# A nanobody against an archaeal flavodoxin-like protein

The target is a flavodoxin-like domain-containing protein from Archaea, possibly a single domain of it. The site is a patch of loops and adjoining helices, and the binder is a 119-residue nanobody.

Target sequence: MKILITYFSNTGNTEKVANAMKDALSDQEIDLFKAKEMNPQNLNNYDIVILGSGIYAGKINRSILDLMKRADQIPSKFILFNTHASLEHYQHSFKRVKKIISNAGAEVIGEWDCRGDNIGLPKEIIEQRLASLPPEERKKAEKSQKDLKGRPNNEDLNNAKKFITSIIK

Starting nanobody: EVQLVESGGGVVQPGGSLRLSCAASGFTFSSRSMYWYRQAAGIERELIASISRSGSTNYVDSVKGRFTISRDNSENTMYLQMNSLRAEDTGLYYCAAWVLEGDIARRYWGQGTLVTVSS

The predicted pose of the binder on its target:
Amino acid sequence: MKILITYFSNTGNTEKVANAMKDALSDQEIDLFKAKEMNPQNLNNYDIVILGSGIYAGKINRSILDLMKRADQIPSKFILFNTHASLEHYQHSFKRVKKIISNAGAEVIGEWDCRGDNIGLPKEIIEQRLASLPPEERKKAEKSQKDLKGRPNNEDLNNAKKFITSIIK
Amino acid sequence: EVQLVESGGGVVQPGGSLRLSCAASGFTFSSRSMYWYRQAAGIERELIASISRSGSTNYVDSVKGRFTISRDNSENTMYLQMNSLRAEDTGLYYCAAWVLEGDIARRYWGQGTLVTVSS
Repeated sequence: MKILITYFSNTGNTEKVANAMKDALSDQEIDLFKAKEMNPQNLNNYDIVILGSGIYAGKINRSILDLMKRADQIPSKFILFNTHASLEHYQHSFKRVKKIISNAGAEVIGEWDCRGDNIGLPKEIIEQRLASLPPEERKKAEKSQKDLKGRPNNEDLNNAKKFITSIIK
Repeated sequence: EVQLVESGGGVVQPGGSLRLSCAASGFTFSSRSMYWYRQAAGIERELIASISRSGSTNYVDSVKGRFTISRDNSENTMYLQMNSLRAEDTGLYYCAAWVLEGDIARRYWGQGTLVTVSS
């Protein structure tokens, strides 16, 4: 069985997850490519394609969508994952990709997510956004920001490994 | 072998109408969704309309209300009725379908039919 992991990672969070999944599947034939490096016409070389992205404004990166829009041959099985800073608005991030997969008659056989620290945002911007919230909303957002720190952590990466081996092995 | 053949393109004045056809063979037409794409010069093909196996339709905003996709499963043919044509509608029009071939889903394209909207 030949497996592709292809992903977009701005801050390295999604890349950490992608590498953890690859390590967990080290006994399989596995390729790992950034989505921008992947030739869309080579997706049919794989039995399973794993797509990963960081989430920005509730959306996956355009490179994932463009890859799927340009492919004329795809495998029948896909797995999706994302890393997200927000507790909200990430659940539908793959909507357009899922539509392409289902239109082709292919299937998403698993989906996974975890939080990823928003270290790419300036601290000042984060503080301004928190300060602009009503007190109850601010307290909730401050707790969420604290919980985000350092993620994906080792527990998250171990959960990613368990997830991917539960589907493939 | 899967084949898709478009026809009905031509030259038309702004405000005019054309009806495109896509004749399909080599797969079970009635079991597949069908798609119309458009390609303007120097731009990648864009999806403009789709019709499901049950006849449910979708359109992009730029053609909604002016274009109507339909299918005739007894003739293995999909249609695109294009009304109120504009210069921006000029381009190559392709039909497409996804077909499952074992564990691979493959998208097939027709050769395209040219629509030119000019005065």

The site spans target residues N44 to D47, K69 to S76 and N103 to A106. Numbering is sequential along each chain and follows no antibody scheme. All structures and binding changes here are computed, not measured in the lab. Each variant is made from, and compared with, the incumbent, meaning the best design so far.

## CDR3 along the target's loops

Binder R107 forms a salt bridge with target D72, packs against it, and hydrogen-bonds to the backbone of target K69, A71 and D72. Does R107Y damage binding?

Prediction: It does; binding suffers badly, and no reliable pose emerges. Tyrosine probably cannot replace arginine's combination of positive charge and multiple hydrogen-bond donors.

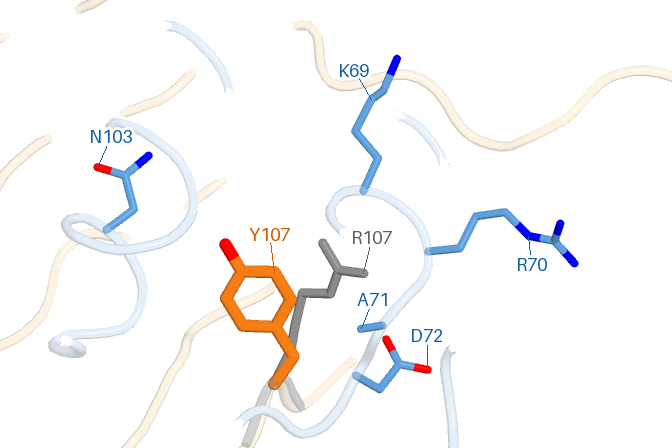
R107Y overlaid on the earlier pose near target K69 to D72, with the old side chain gray, the new one orange and target residues blue. Dashes in these pictures mark polar contacts in a single prediction; the description keeps to bonds found in a majority of the models.

R107H puts histidine in place of the same arginine beside target D72. Does this variant outperform the incumbent?

Prediction: No, it falls far short and has no dependable placement. Histidine is shorter and mostly neutral, so it likely misses arginine's polar contacts.

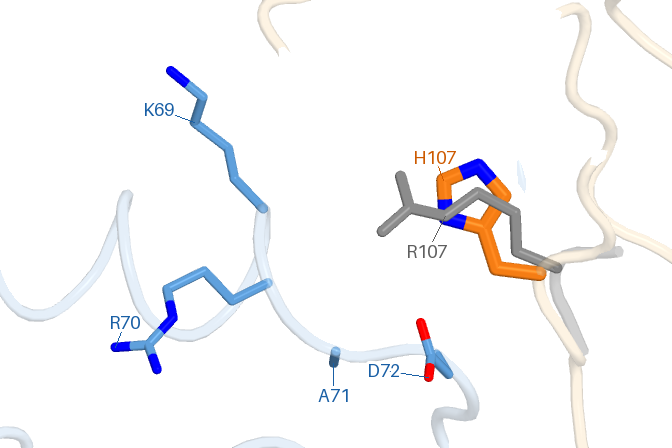
R107H beside target K69, R70, A71 and D72.

Binder A105 shares a backbone hydrogen bond with target I74 and rests against target A104. Should the A105L variant bind worse than the incumbent?

Prediction: No, it should bind better, and it becomes the incumbent. Leucine keeps the backbone bond and packs against target I74, S76, A104, G105 and A106. Covering this patch apparently outweighs two losses: binder W98's contact with target N103, and binder D103's backbone bond with target S76.

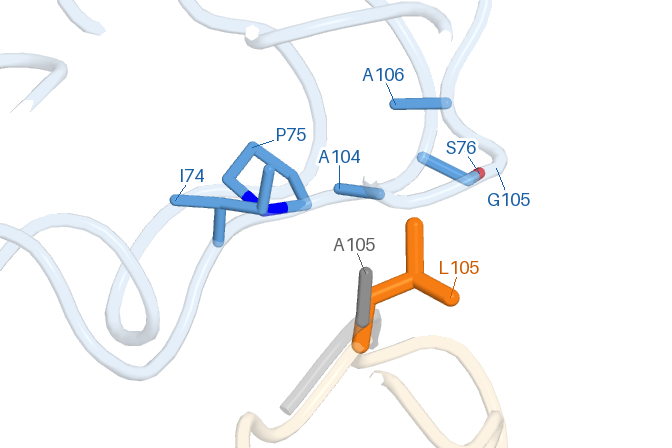
A105L among target I74 to S76 and A104 to A106.

Binder N58 grazes target K99, L105 covers the patch by target I74, and R107 pairs with target D72. What is N58D/L105S/R107K likely to do to binding?

Prediction: Likely diminish it sharply, leaving no credible pose. Serine offers less packing surface, and lysine keeps arginine's charge without its hydrogen-bonding geometry, but the three effects cannot be separated.

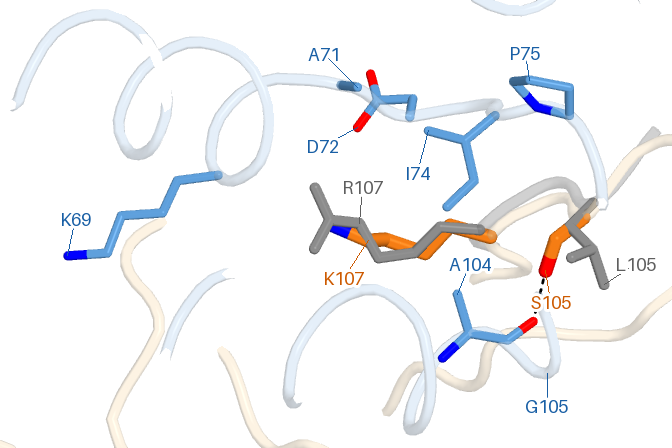
L105S and R107K with target K69, D72, I74 and A104.

R107D reverses the charge of the binder residue paired with target D72. Does the variant gain or lose affinity?

Prediction: It loses much of its affinity, and its placement is uncertain. A short acidic side chain would plausibly repel target D72, and it cannot donate hydrogen bonds to backbone carbonyls.

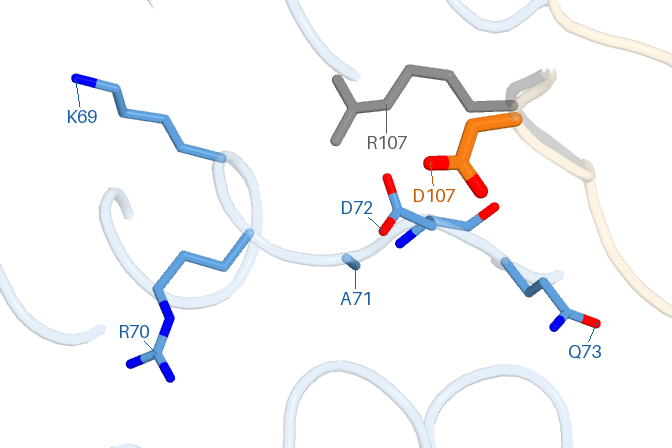
R107D overlaid on the earlier pose beside target K69 to Q73.

## CDR1 near target A104

In the incumbent, binder R32 hydrogen-bonds to the backbone of target A104. How does R32Y change binding?

Prediction: It boosts binding, so Y32 is carried forward with L105. The tyrosine makes no consistent contact with the target, and the contacts do not explain the gain.

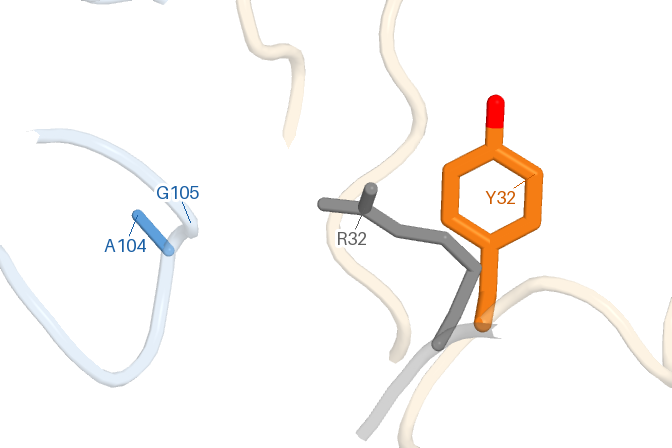
R32Y near target A104 and G105.

## The packing face of CDR3

Binder W98 lies against target D72, I74 and A104, while binder D103 brushes target P75 and S76 and binder N58 has no stable partner. Does N58T/W98F/D103S damage binding?

Prediction: It does, severely, and no trustworthy pose remains. The smaller ring at 98 is a reasonable suspect, although this variant does not isolate it.

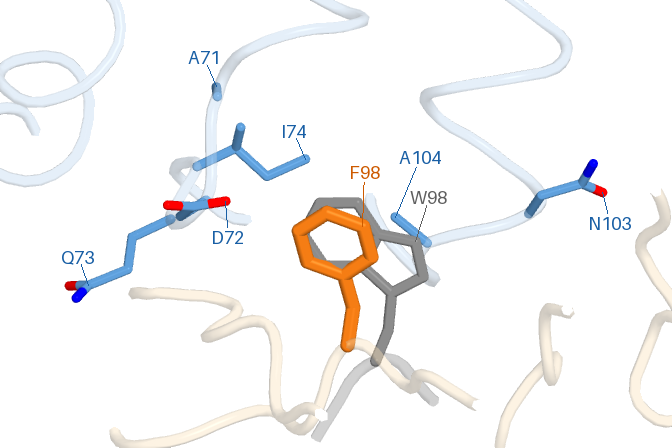
W98F with target D72, I74, N103 and A104.

W98Y/L105A/R106K alters binder W98 and L105, which both touch target I74 and A104, and binder R106, which leans on target Q73. Does it outperform the incumbent?

Prediction: No, it underperforms by a wide margin and cannot be placed reliably. Shrinking two side chains on the same patch may remove too much hydrophobic contact.

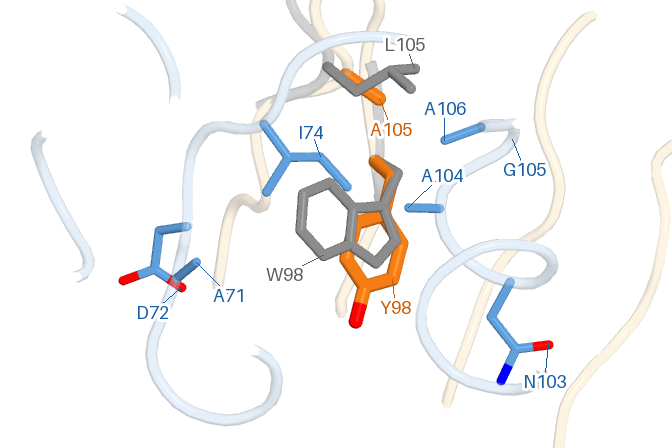
L105A and W98Y overlaid on the earlier pose near target D72, I74 and A104.

Binder D103 skims target P75 and S76, I104 contacts target N44, Q73 and I74, and R107 engages the loop at target D72. Should D103S/I104V/R107W bind worse than the incumbent?

Prediction: Yes, far worse, with no convincing pose. Losing arginine's polar contacts could account for this, though the other mutations may contribute.

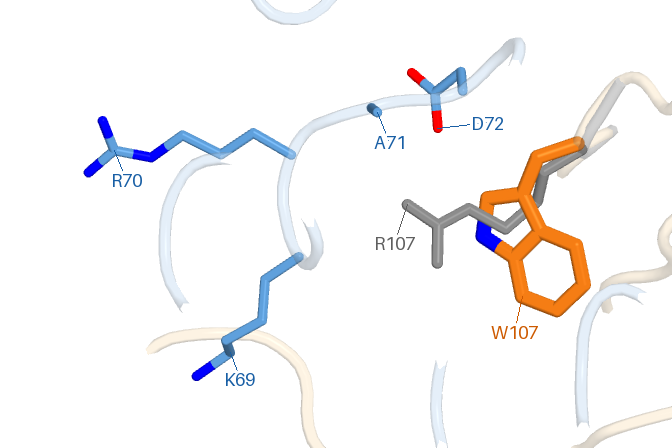
R107W overlaid on the earlier pose beside target K69 to D72.

I104V/L105D/R107E changes the binder residues that meet target N44, I74 and D72, respectively. What is it likely to do to binding?

Prediction: Likely weaken it greatly, and the binding geometry is unresolved. One new acid would face a partly nonpolar patch and the other target D72, so either could be costly.

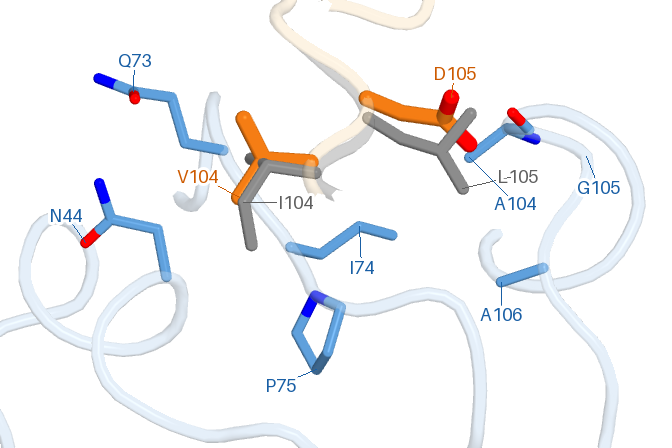
L105D and I104V overlaid on the earlier pose near target N44, I74 and A104.

I104V alone trims one carbon from the binder side chain touching target N44, Q73 and I74. Does the variant gain or lose affinity?

Prediction: It loses affinity. Valine still meets target N44 and Q73 but no longer I74, which suggests that reach matters here.

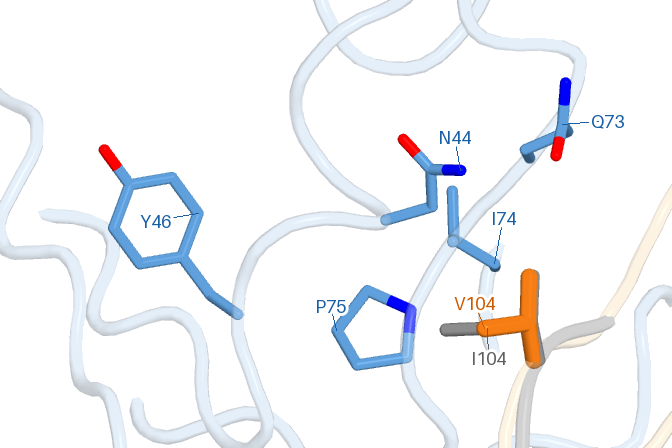
I104V with target N44, Y46, Q73 and I74.

W98F alone shrinks the binder ring lying on target D72, I74 and A104. How does it change binding?

Prediction: It erodes binding heavily, leaving no reliable pose. Aromatic character seems insufficient, and this surface probably needs tryptophan's broader indole ring.

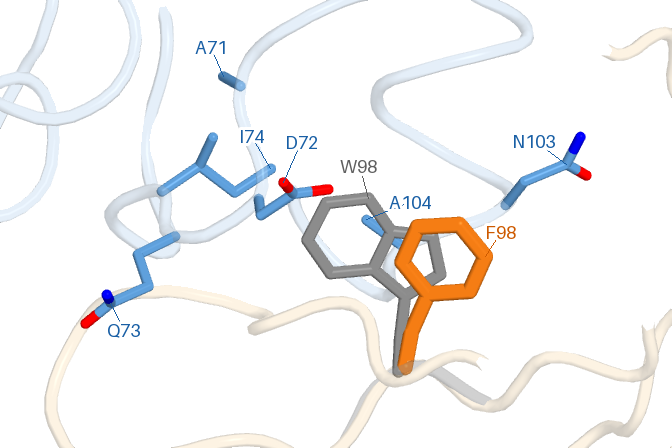
W98F overlaid on the earlier pose near target D72, I74 and A104.

## Contacts around target N103 and N44

Binder Y35 rests on target N103 and hydrogen-bonds to its backbone. Does Y35E damage binding?

Prediction: It does; binding suffers greatly. The nanobody adopts a different pose, in which its E35 forms a salt bridge with target R129. A negative charge may be poorly tolerated in the original arrangement, and a new salt bridge need not mean a better interface.

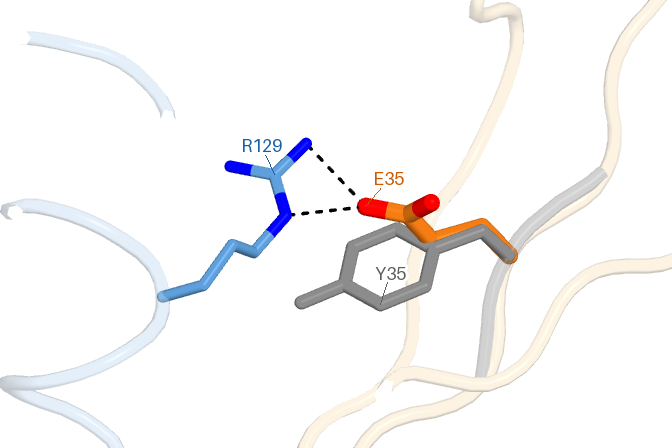
Y35E with target R129, the old binder overlaid on the new pose.

Y35T/R53K/I104R replaces that same tyrosine on target N103, along with binder R53, which has no consistent contact, and binder I104, which touches target N44, Q73 and I74. Does it outperform the incumbent?

Prediction: Yes, it outperforms, and all three mutations are carried forward. Binder R104 packs against target N44, hydrogen-bonds to the backbone of target N44 and Y46, and forms a salt bridge with target D47. Binder T35 only grazes target N103, K53 has no steady partner, and D103 now sits near the like charge of target D47. The arginine's contacts are a plausible source of the gain, but no variant tests that mutation alone.

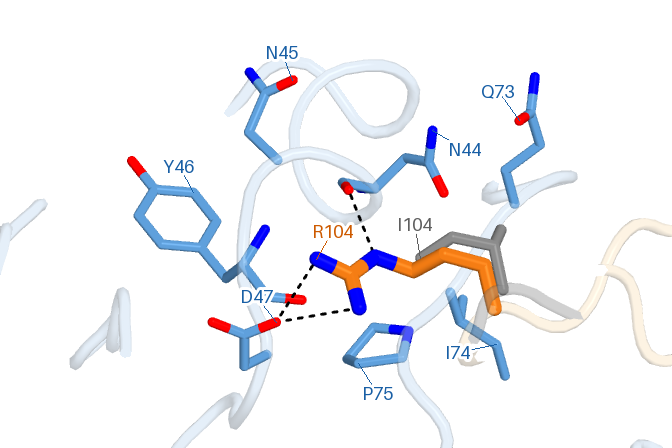
I104R beside target N44 to D47 and Q73 to P75.

## CDR3 around target D72 and I74

Binder W98 and L105 both contact target I74 and A104, and binder R104 pairs with target D47. Should W98F/R104I/L105A bind worse than the incumbent?

Prediction: Yes, much worse, without a dependable pose. It combines a mutation that is harmful alone with two reversions, probably sacrificing both packing and polar contacts.

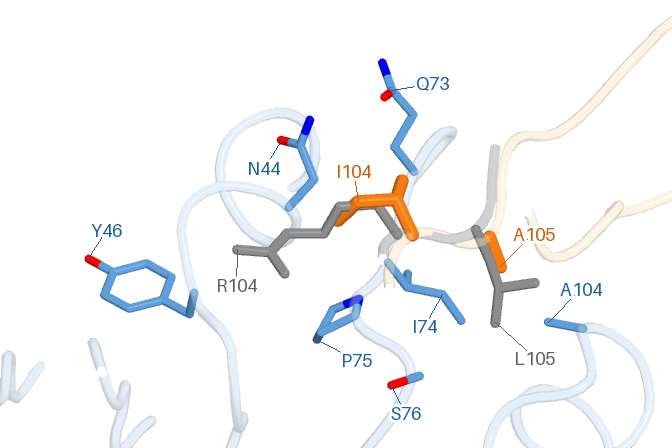
L105A and R104I with target N44, Y46, I74 and A104.

W98Y alone puts tyrosine where the binder's tryptophan meets target D72, I74 and A104. Does the variant gain or lose affinity?

Prediction: It loses a great deal, and its position on the target is unclear. Tyrosine fares like phenylalanine, suggesting that a hydroxyl cannot make up for the indole's size and shape.

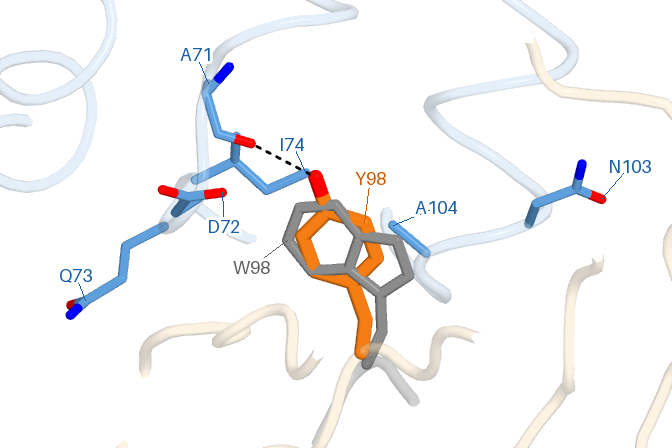
W98Y among target D72, I74, N103 and A104.

R107I puts a branched, nonpolar side chain where the binder's arginine bonds to target K69, A71 and D72. How does it change binding?

Prediction: It erodes binding. In a shifted pose, isoleucine keeps the backbone bond and packing with target D72 but lacks the salt bridge and the bonds to target K69 and A71. Binder L105 also loses contact with target G105, and binder W109 loses its hydrogen bond to target D72. The retained contacts may explain why the drop is milder than for other replacements at 107, although those are made in earlier incumbents.

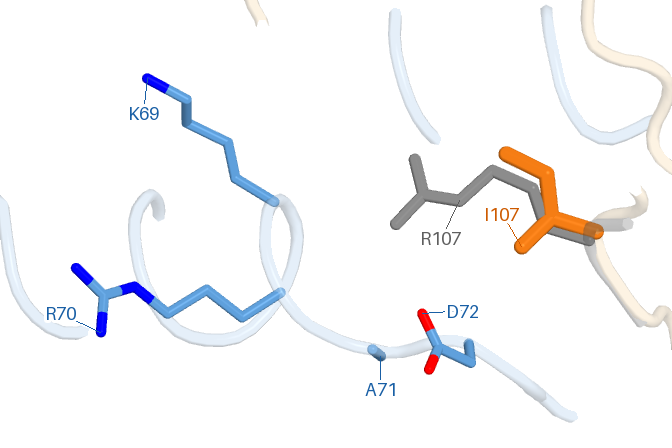
R107I beside target K69, R70, A71 and D72.

Binder W98 and R107 both touch target D72, while binder D103 lies near target D47. Does W98R/D103N/R107Y damage binding?

Prediction: It does; binding falls steeply, and no credible pose is found. Any relief from neutralizing binder D103 is probably overwhelmed by losing both the tryptophan and the arginine.

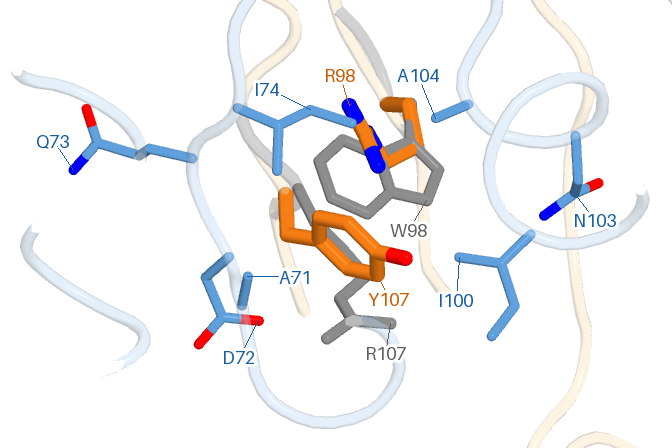
W98R and R107Y overlaid on the earlier pose near target D72, I74, I100 and A104.

## The whole interface

The best design overall carries R32Y/Y35T/R53K/I104R/A105L and is predicted to bind far better than the start. Its interface, modelled with moderate confidence, also includes a salt bridge from the nanobody's framework E44 to target R70.

Final nanobody: EVQLVESGGGVVQPGGSLRLSCAASGFTFSSYSMTWYRQAAGIERELIASISKSGSTNYVDSVKGRFTISRDNSENTMYLQMNSLRAEDTGLYYCAAWVLEGDRLRRYWGQGTLVTVSS

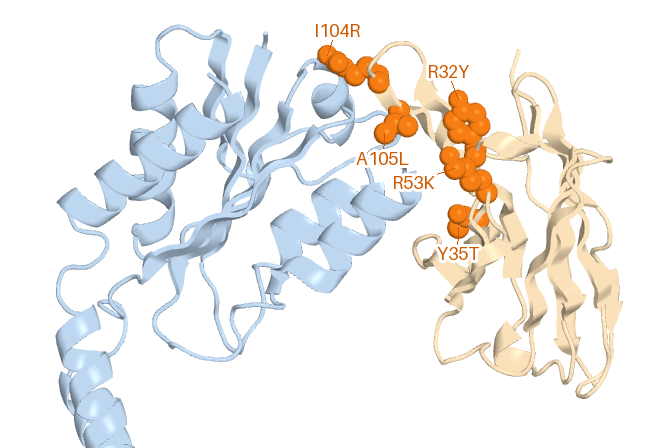
The final complex, with the target pale blue, the binder pale orange and side chains that differ from the start as orange spheres.

The predictions favor a binder whose CDR3 forms backbone hydrogen bonds with target D72 and I74 and surrounds them with well-fitted side chains. Binder position 98 calls for tryptophan against target D72, I74 and A104. At binder 105, leucine covers the neighboring patch better than alanine. At binder 107, arginine is favored, pairing with target D72 and bonding to the nearby backbone.

Reach appears useful at binder 104, where isoleucine beats valine and the best design has an arginine extending to target D47, introduced together with binder T35 and K53. Tyrosine is preferred to arginine at binder 32, for reasons the contacts do not reveal.

The predictions argue against smaller aromatic rings at binder 98, glutamate at 35, shorter side chains at 104 or 105, and every tested replacement of R107, particularly acidic and aromatic ones.